# Fitting a minibinder to a CGNR zinc finger protein

How can a small protein grip a surface that mixes positive charge with greasy side chains? This site on the zinc finger CGNR domain-containing protein sets an arginine-rich loop beside a partly hydrophobic helix, and covering a charge is costly unless a polar partner replaces the displaced water.

Target sequence: MDTRFTWVGGRPSVDFTATLGKREQAPFERIPEPADLGRWFREAGLTQDEPAVPGRAYRQAVELREALYRLFTGTRHAADLEVVNRWSSRPLAGPRLTSELRAESATVDLPGLLSSLARDAVDLLSGPLADRIRTCAADECSLLFVDASRAGRRRWCSMNTCGARAKMATYRAVG

Starting binder, 70 residues in three helices: MTPIERLEILLAIVREIFEESGDNPLDVANFAFRIFRRFLRDHGYTDPALVGELRARFEETVRALVREFQ

Predicted starting complex, target first:
């Protein structure tokens, strides 16, 4: 089972959708267990420690992931907006300063982590990069990324993988 | 096809890589040099004078691309 995560999306809400891989072909779940979701949050840098993930919260996270994916790919259902807005409207404590002028975050529970993802998605979809959310051009890849490049012509989730494969095939075909 | 003609085809593809990557141009350049080393190996280009000529032309083009995409 391949549980390695990808981090090429440019936003945590976009990277969260990559936890279901190969969506166009044979979908592969990268967070098959609640503990895998906890690991994802830690690896994403949204928490220092791996949070416990109750079964209900895990199912809610998967629901949010799929709503985000549909919104990012242009499928706009009222139910998906409702899911995202419900999480994004949950109050969150902001960071605090200690007397030593260091930033201190409140302990963030799993619903707060889901709220953070939804807020990131609202910011992305309502901002100037909303029309820069792209799907990788490789035939069997389903990864999304935000093309924040100056030229706006990014086509691949990563040039080192999907892009390279496509370009080397082109070179061999010419020669 | 001559080695120079093959290099020109490779350089056209390298330009596409810069255009389509969206990555830091220096990282793209490092990637392009790995492709160049593979190119030399795959075609069996070992003559020092030929390799030097091919490398000089490749390096010049990649430096220009780094400047263009910075």
């Amino acid at each position: 089972m391949d549980t390695r995560f990808t981090w090429v999306g440019g936003r945590p809400s976009v990277d969260f959708t990559a936890t279901l891989g190969k969506r166009e072909q044979a979908p592969f779940e990268r967070i098959p267990e609640p503990a895998d979701l906890g690991r994802w949050f830690r690896e994403a840098g949204l928490t220092q420690d791996e949070p416990a993930v109750p079964g209900r919260a895990y199912r809610q996270a998967v629901e949010l992931r799929e709503a985000l994916y549909r919104l990012f790919t242009g499928t706009r259902h009222a139910a998906d907006l409702e899911v995202v807005n419900r999480w994004s409207s949950r109050p969150l404590a902001g960071p605090r300063l200690t007397s030593e002028l260091r930033a201190e975050s409140a302990t963030v529970d799993l619903p707060g982590l889901l709220s953070s993802l939804a807020r990131d998605a609202v910011d992305l979809l309502s901002g100037p990069l909303a029309d820069r959310i792209r799907t990788c051009a490789a035939d069997e890849c389903s990864l999304l990324f935000v093309d924040a490049s100056r030229a706006g012509r990014r086509r691949w989730c990563s040039m080192n993988t999907c892009g390279a494969r496509a370009k080397m095939a082109t070179y061999r075909a010419v020669g | 096809m001559t080695p120079i003609e093959r290099l020109e085809i490779l350089l056209a593809i390298v330009r596409e890589i810069f255009e389509e990557s969206g990555d830091n141009p220096l990282d793209v350049a490092n990637f392009a040099f790995r492709i160049f080393r593979r190119f030399l190996r795959d075609h069996g280009y070992t003559d020092p004078a030929l390799v030097g000529e091919l490398r000089a032309r490749f390096e010049e083009t990649v430096r220009a691309l780094v400047r263009e995409f910075q």

Every structure and binding outcome here is computed, and none is measured. Each mutant is made from the running best, initially the starting binder, and ranked against it.

## The end of helix 1 and the adjoining loop

Problem: Does the G22P mutant bind the target less or more avidly than the running best?

Solution: Far less avidly, by prediction. Binder Gly22 only grazes target Ser149 and Arg154, yet proline leaves no reliable model of the complex. The binder's loop may need a backbone shape that glycine allows and proline forbids.

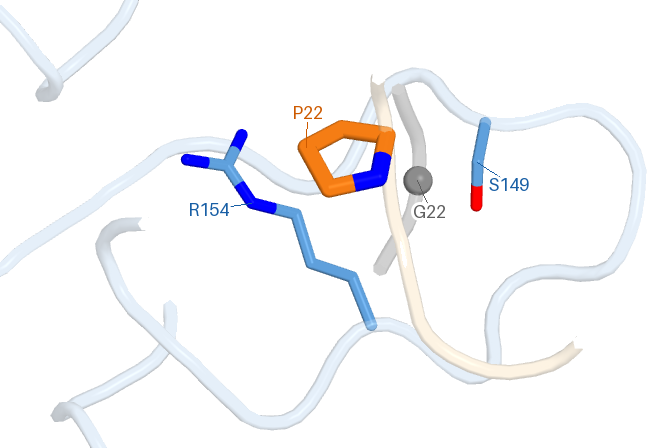
G22P near target Ser149 and Arg154, with the old side chain gray, the new one orange and target residues blue. Only one of the repeated predictions is pictured each time, with dashes for its possible hydrogen bonds; some don't hold up in repeat predictions, and the text doesn't count them.

Problem: Would you keep the I17V mutant or drop it?

Solution: Either way; predicted binding hardly shifts. Binder Ile17 rests against target Met159 and Lys167. The shorter valine keeps only Met159, while binder Glu19 gains a contact with target Arg153, perhaps compensating. Ile17 stays.

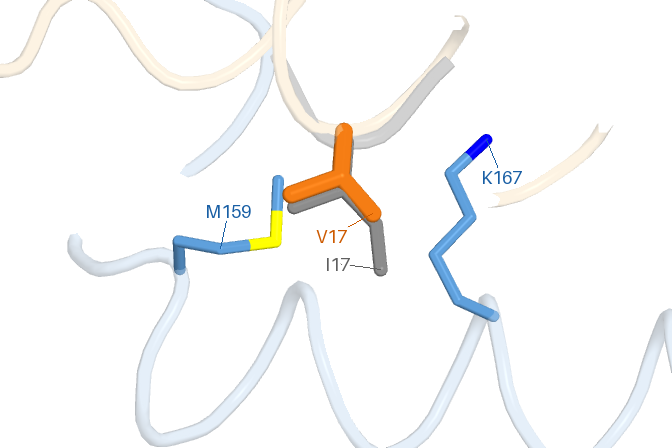
I17V with target Met159 and Lys167.

Problem: Is E20V harmful or helpful to the complex?

Solution: Very harmful, as modelled. Binder Glu20 lies against target Arg155 and hydrogen-bonds to it backbone to backbone. It also forms salt bridges with target Arg155 and Lys167 and a hydrogen bond to Trp156. Valine has no charge or polar group to offer these partners, which probably explains why no convincing complex emerges.

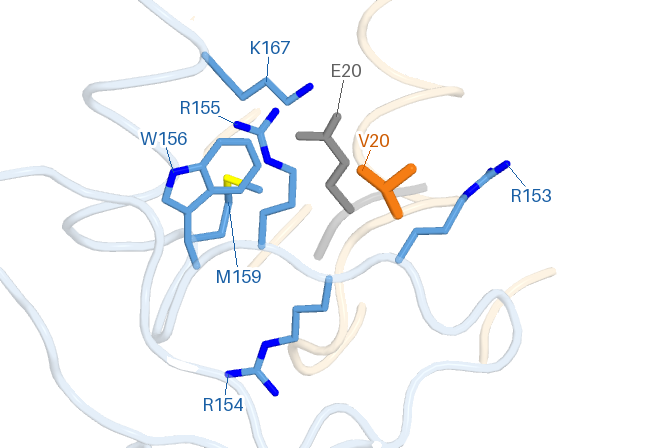
E20V with target Arg155, Trp156 and Lys167.

Problem: Does D23Y make binding less or more avid?

Solution: Far less avid, in the prediction. Asp23, in the binder's loop, only brushes target Met159, but with tyrosine the binder cannot be placed reliably. So faint a contact does not explain the loss.

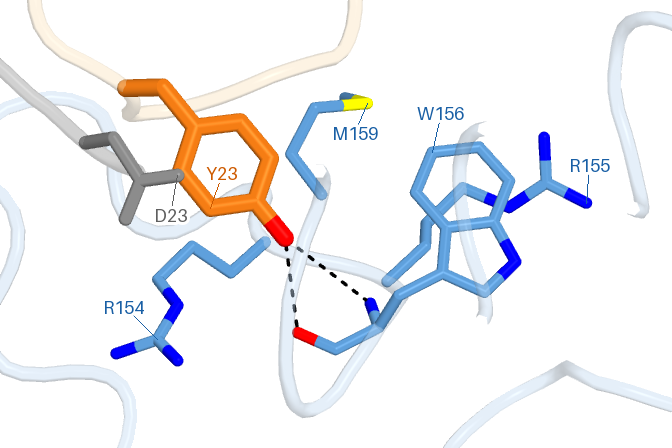
D23Y with target Arg154, Arg155, Trp156 and Met159.

Problem: Should E20Y be kept or dropped?

Solution: Drop it; predicted binding suffers greatly, and the bound arrangement becomes uncertain. Tyrosine can form hydrogen bonds, but its bulky, neutral ring presumably cannot replace the salt bridges from binder Glu20 to target Arg155 and Lys167.

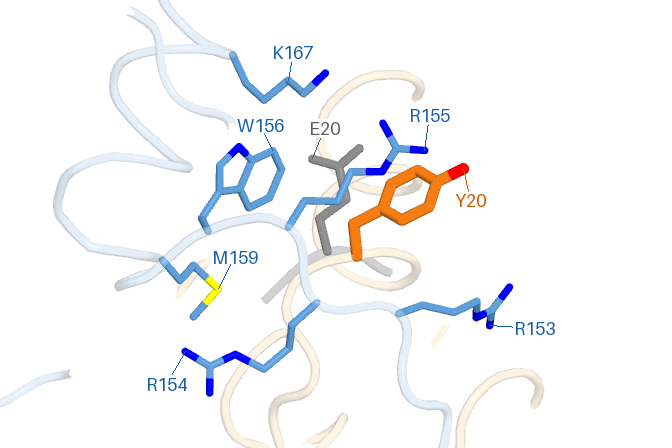
E20Y with target Arg155, Trp156 and Lys167.

Problem: Does E16N harm or help the complex?

Solution: It is predicted to harm it severely. Binder Glu16 forms a salt bridge with target Lys167, and the shorter, uncharged asparagine yields no dependable complex. That lysine appears to need this acidic partner as well as binder Glu20.

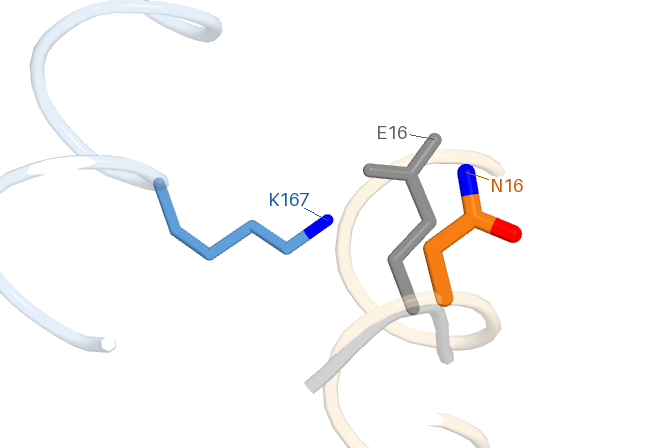
E16N with target Lys167.

Problem: Does the I17L mutant bind less or more avidly than the running best?

Solution: Far less avidly, as computed. Binder Ile17 touches target Met159 and Lys167, whereas leucine gives no trustworthy placement. The two residues match in size, and valine is tolerated, so the trouble may be leucine's branch, which lies farther from the backbone.

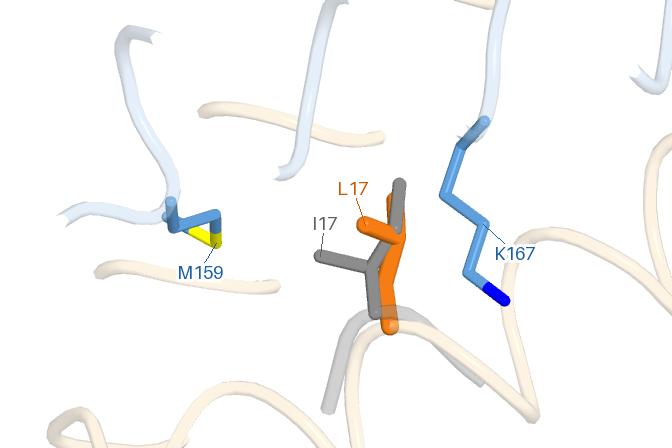
I17L with target Met159 and Lys167.

## Helix 2 and the acidic end of helix 1

Problem: Would you keep or drop I35F?

Solution: Keep it; predicted binding improves greatly, and this mutant replaces the starting binder as the running best. Ile35, on binder helix 2, scarcely reaches target Met168, while phenylalanine lies against both Met168 and Lys167. Binder Arg38 also meets target Met168. The larger ring probably fills spare room, outweighing the contacts that binder Ile9 and His43 lose with target Tyr171.

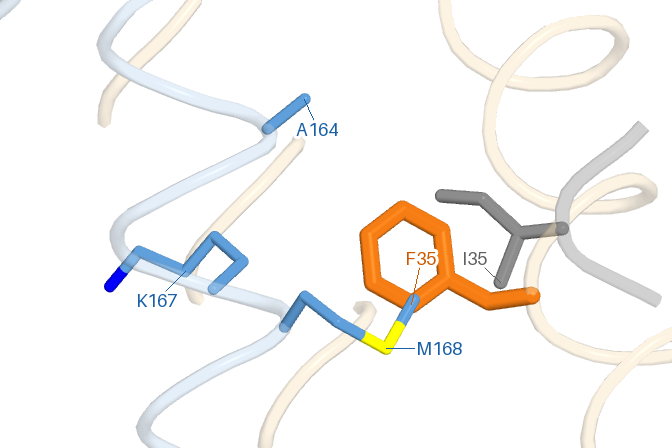
I35F with target Ala164, Lys167 and Met168.

Problem: With binder Phe35 in place, is E20Y harmful or helpful?

Solution: Very harmful again, by prediction, with no credible bound structure. The added packing on helix 2 apparently cannot make up for the bonds from binder Glu20 to target Arg155, Trp156 and Lys167.

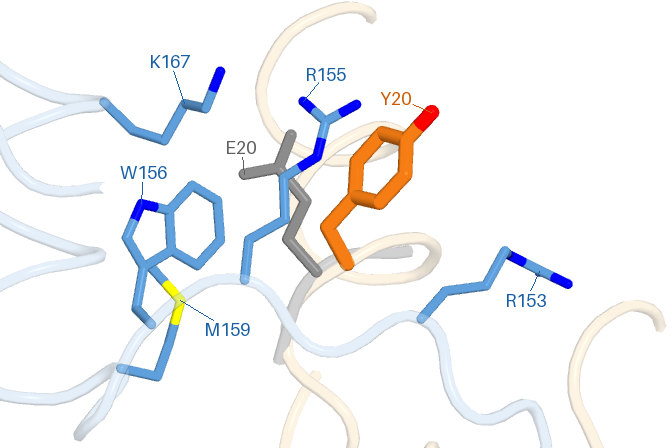
E20Y with target Arg153, Arg155, Trp156, Met159 and Lys167.

Problem: Does the E20Q mutant bind less or more avidly?

Solution: Far less avidly, in the model, and the binder finds no clear position. Glutamine closely matches glutamate in shape and still forms hydrogen bonds, but it is neutral. Together with valine and tyrosine, it suggests that target Arg155 and Lys167 need the negative charge itself.

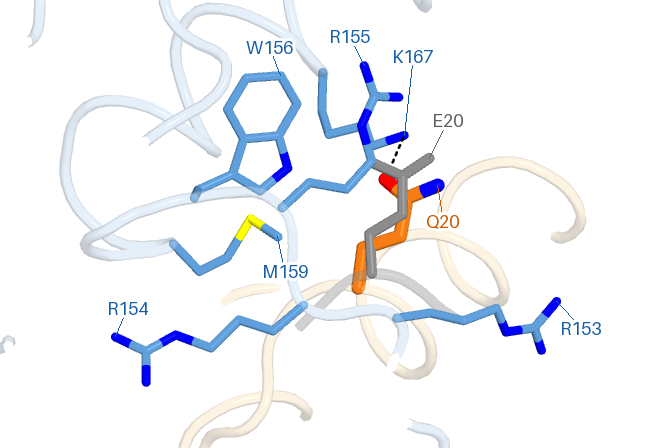
E20Q with target Arg155, Trp156 and Lys167.

Problem: Is F31L a substitution to keep or to drop?

Solution: Keep it; computed binding improves, and Leu31 joins Phe35 in the running best. Both phenylalanine and leucine at this helix 2 position sit against target Met159 and Ala164. The smaller side chain may fit more comfortably, though the unchanged partners do not reveal why.

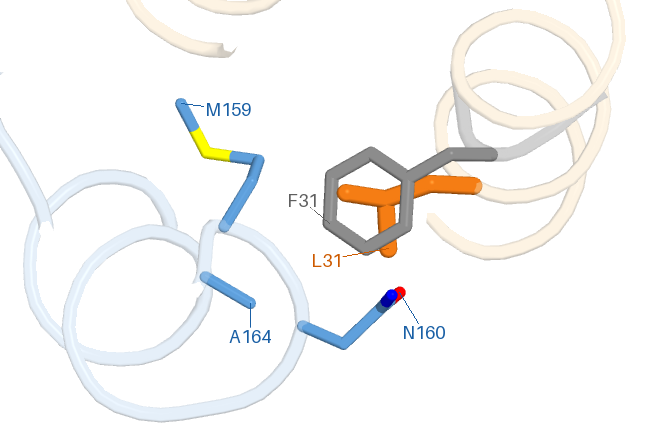
F31L with target Met159, Asn160 and Ala164.

## The nonpolar face of helix 1 and the tip of helix 3

Problem: Is I9A harmful or helpful to the complex?

Solution: Neither; the predicted effect is roughly neutral. Binder Ile9 leans on target Val174, which alanine hardly reaches, so this contact seems to contribute little. The running best retains Ile9.

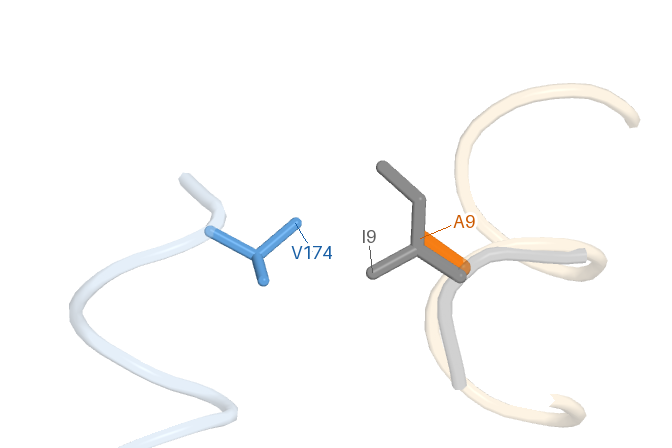
I9A with target Val174.

Problem: Does the F69W mutant bind less or more avidly than the running best?

Solution: About equally avidly, as modelled. Phe69, on binder helix 3, skims target Arg153. Tryptophan settles against target Ala151, and binder Glu19 gains packing and a salt bridge with target Arg153. The extra contacts bring no clear benefit, and the substitution is not carried forward.

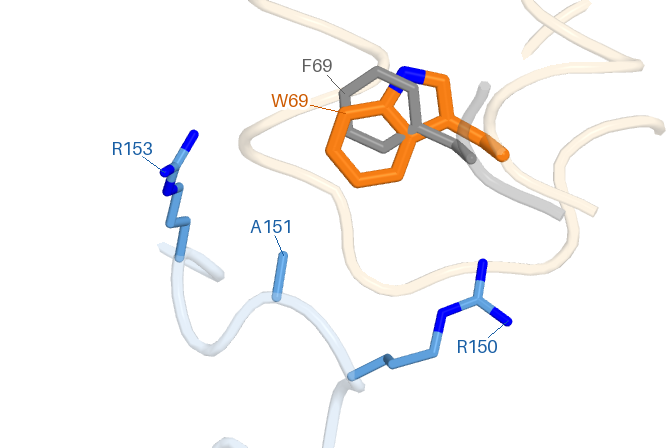
F69W with target Arg150, Ala151 and Arg153.

Problem: Would you keep the L10Y mutant or drop it?

Solution: Drop it; expected binding suffers. Like binder Leu10, tyrosine contacts target Tyr171. Binder Ile9 now reaches that ring too, and binder Arg34 hydrogen-bonds to target Asn160, but binder Phe35 loses target Lys167. The larger, more polar side chain may shift how the helices sit on the target.

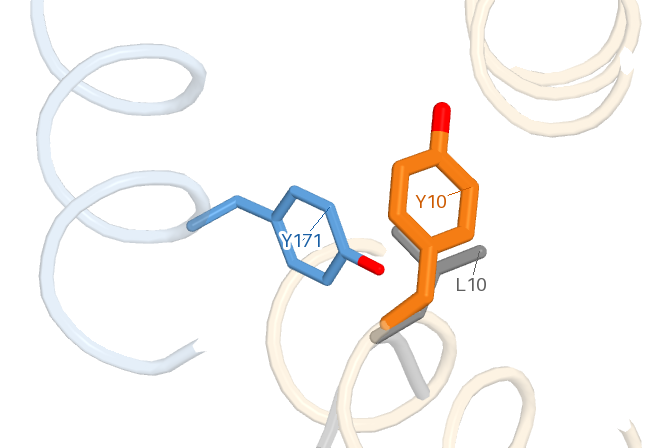
L10Y with target Tyr171.

Problem: Does I17M harm or help the complex?

Solution: It helps, by prediction, and Met17 enters the running best. Methionine keeps isoleucine's contacts with target Met159 and Lys167. Binder Asp23 gains a hydrogen bond to the backbone of target Met159, while binder Glu19 and Phe35 reach target Arg153 and Tyr171, respectively. A flexible, unbranched chain may best suit a space that accepts isoleucine and valine but not leucine.

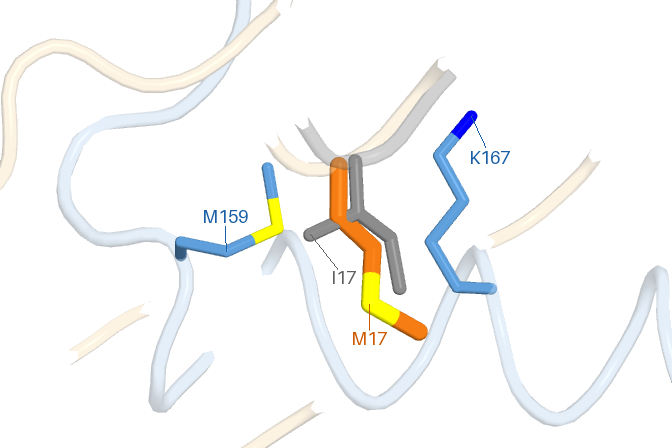
I17M with target Met159 and Lys167.

Problem: Does I13Y make binding less or more avid?

Solution: Far less avid, as computed. Binder Ile13 nestles against target Lys167, Thr170 and Tyr171, and tyrosine gives up Lys167. Binder Phe35 trades target Tyr171 for Ala164, binder Asp42 loses its hydrogen bond to target Tyr171, and binder Ile9 leaves target Val174. These scattered changes suggest that the ring is too bulky for this central spot.

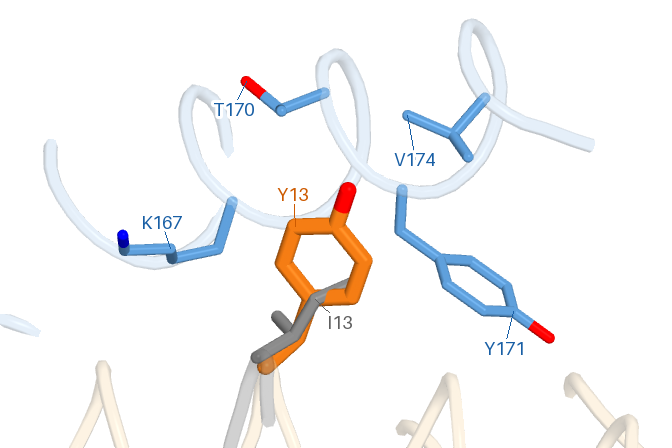
I13Y with target Lys167, Thr170, Tyr171 and Val174.

## Polar contacts with the target's loop

Problem: Should R34L be kept or dropped?

Solution: Either way; modelled binding stays about level. Arg34, on binder helix 2, hydrogen-bonds to target Asn160. Leucine makes no lasting contact with the target, and binder Phe35 slips off target Tyr171, so neither interaction appears essential. Arg34 stays.

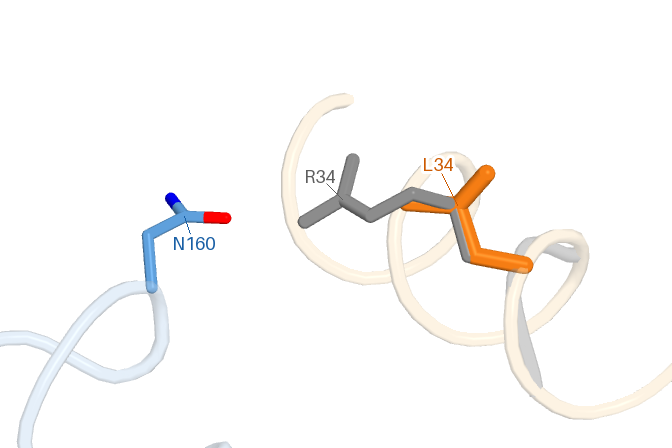
R34L with target Asn160.

Problem: Is E19D harmful or helpful to the complex?

Solution: Neither; it is predicted to be roughly neutral. Glu19, on binder helix 1, lies against target Arg153, and the shorter aspartate forms a salt bridge with it instead. Competition from water may leave that pairing worth little. The running best keeps Glu19.

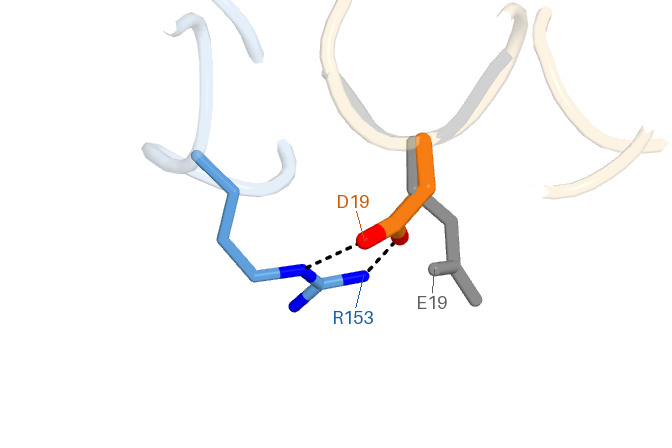
E19D with target Arg153.

## The whole interface

The best design overall carries I17M+F31L+I35F. It ranks far above the starting binder in predicted binding, and its interface is modelled with confidence.

Final sequence: MTPIERLEILLAIVREMFEESGDNPLDVANLAFRFFRRFLRDHGYTDPALVGELRARFEETVRALVREFQ

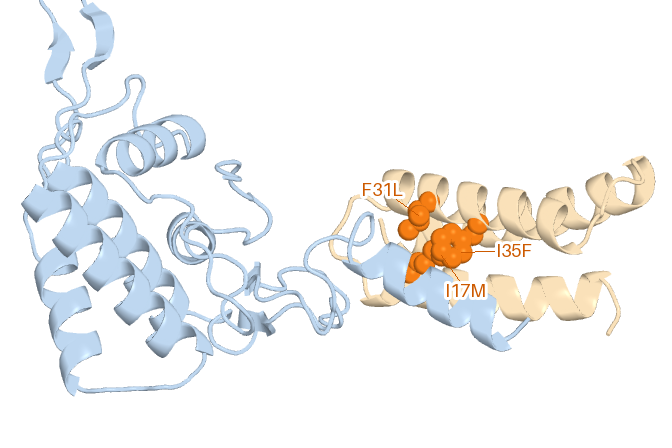
The final complex, with the target pale blue, the binder pale orange and the side chains of I17M+F31L+I35F as orange spheres.

The predictions favor a pair of acids on binder helix 1: Glu16 facing target Lys167, and Glu20 engaging target Arg155, Trp156 and Lys167. Every neutral replacement tried at these positions sharply reduces predicted binding, even the closely matched glutamine at position 20.

Beside the acids, they favor nonpolar side chains matched to each space. On binder helix 1, that means Leu10 against target Tyr171, Ile13 against target Lys167, Thr170 and Tyr171, and flexible Met17 against target Met159 and Lys167. On binder helix 2, it means compact Leu31 against target Met159 and Ala164, and aromatic Phe35 across target Lys167, Met168 and Tyr171.

Binder positions 9, 19, 34 and 69 each tolerate the substitution tried, so a contact gained or lost there need not change predicted binding. What the models disfavor in the binder is loss of either key acid, tyrosine at position 10, 13 or 23, leucine at 17, and proline in place of Gly22.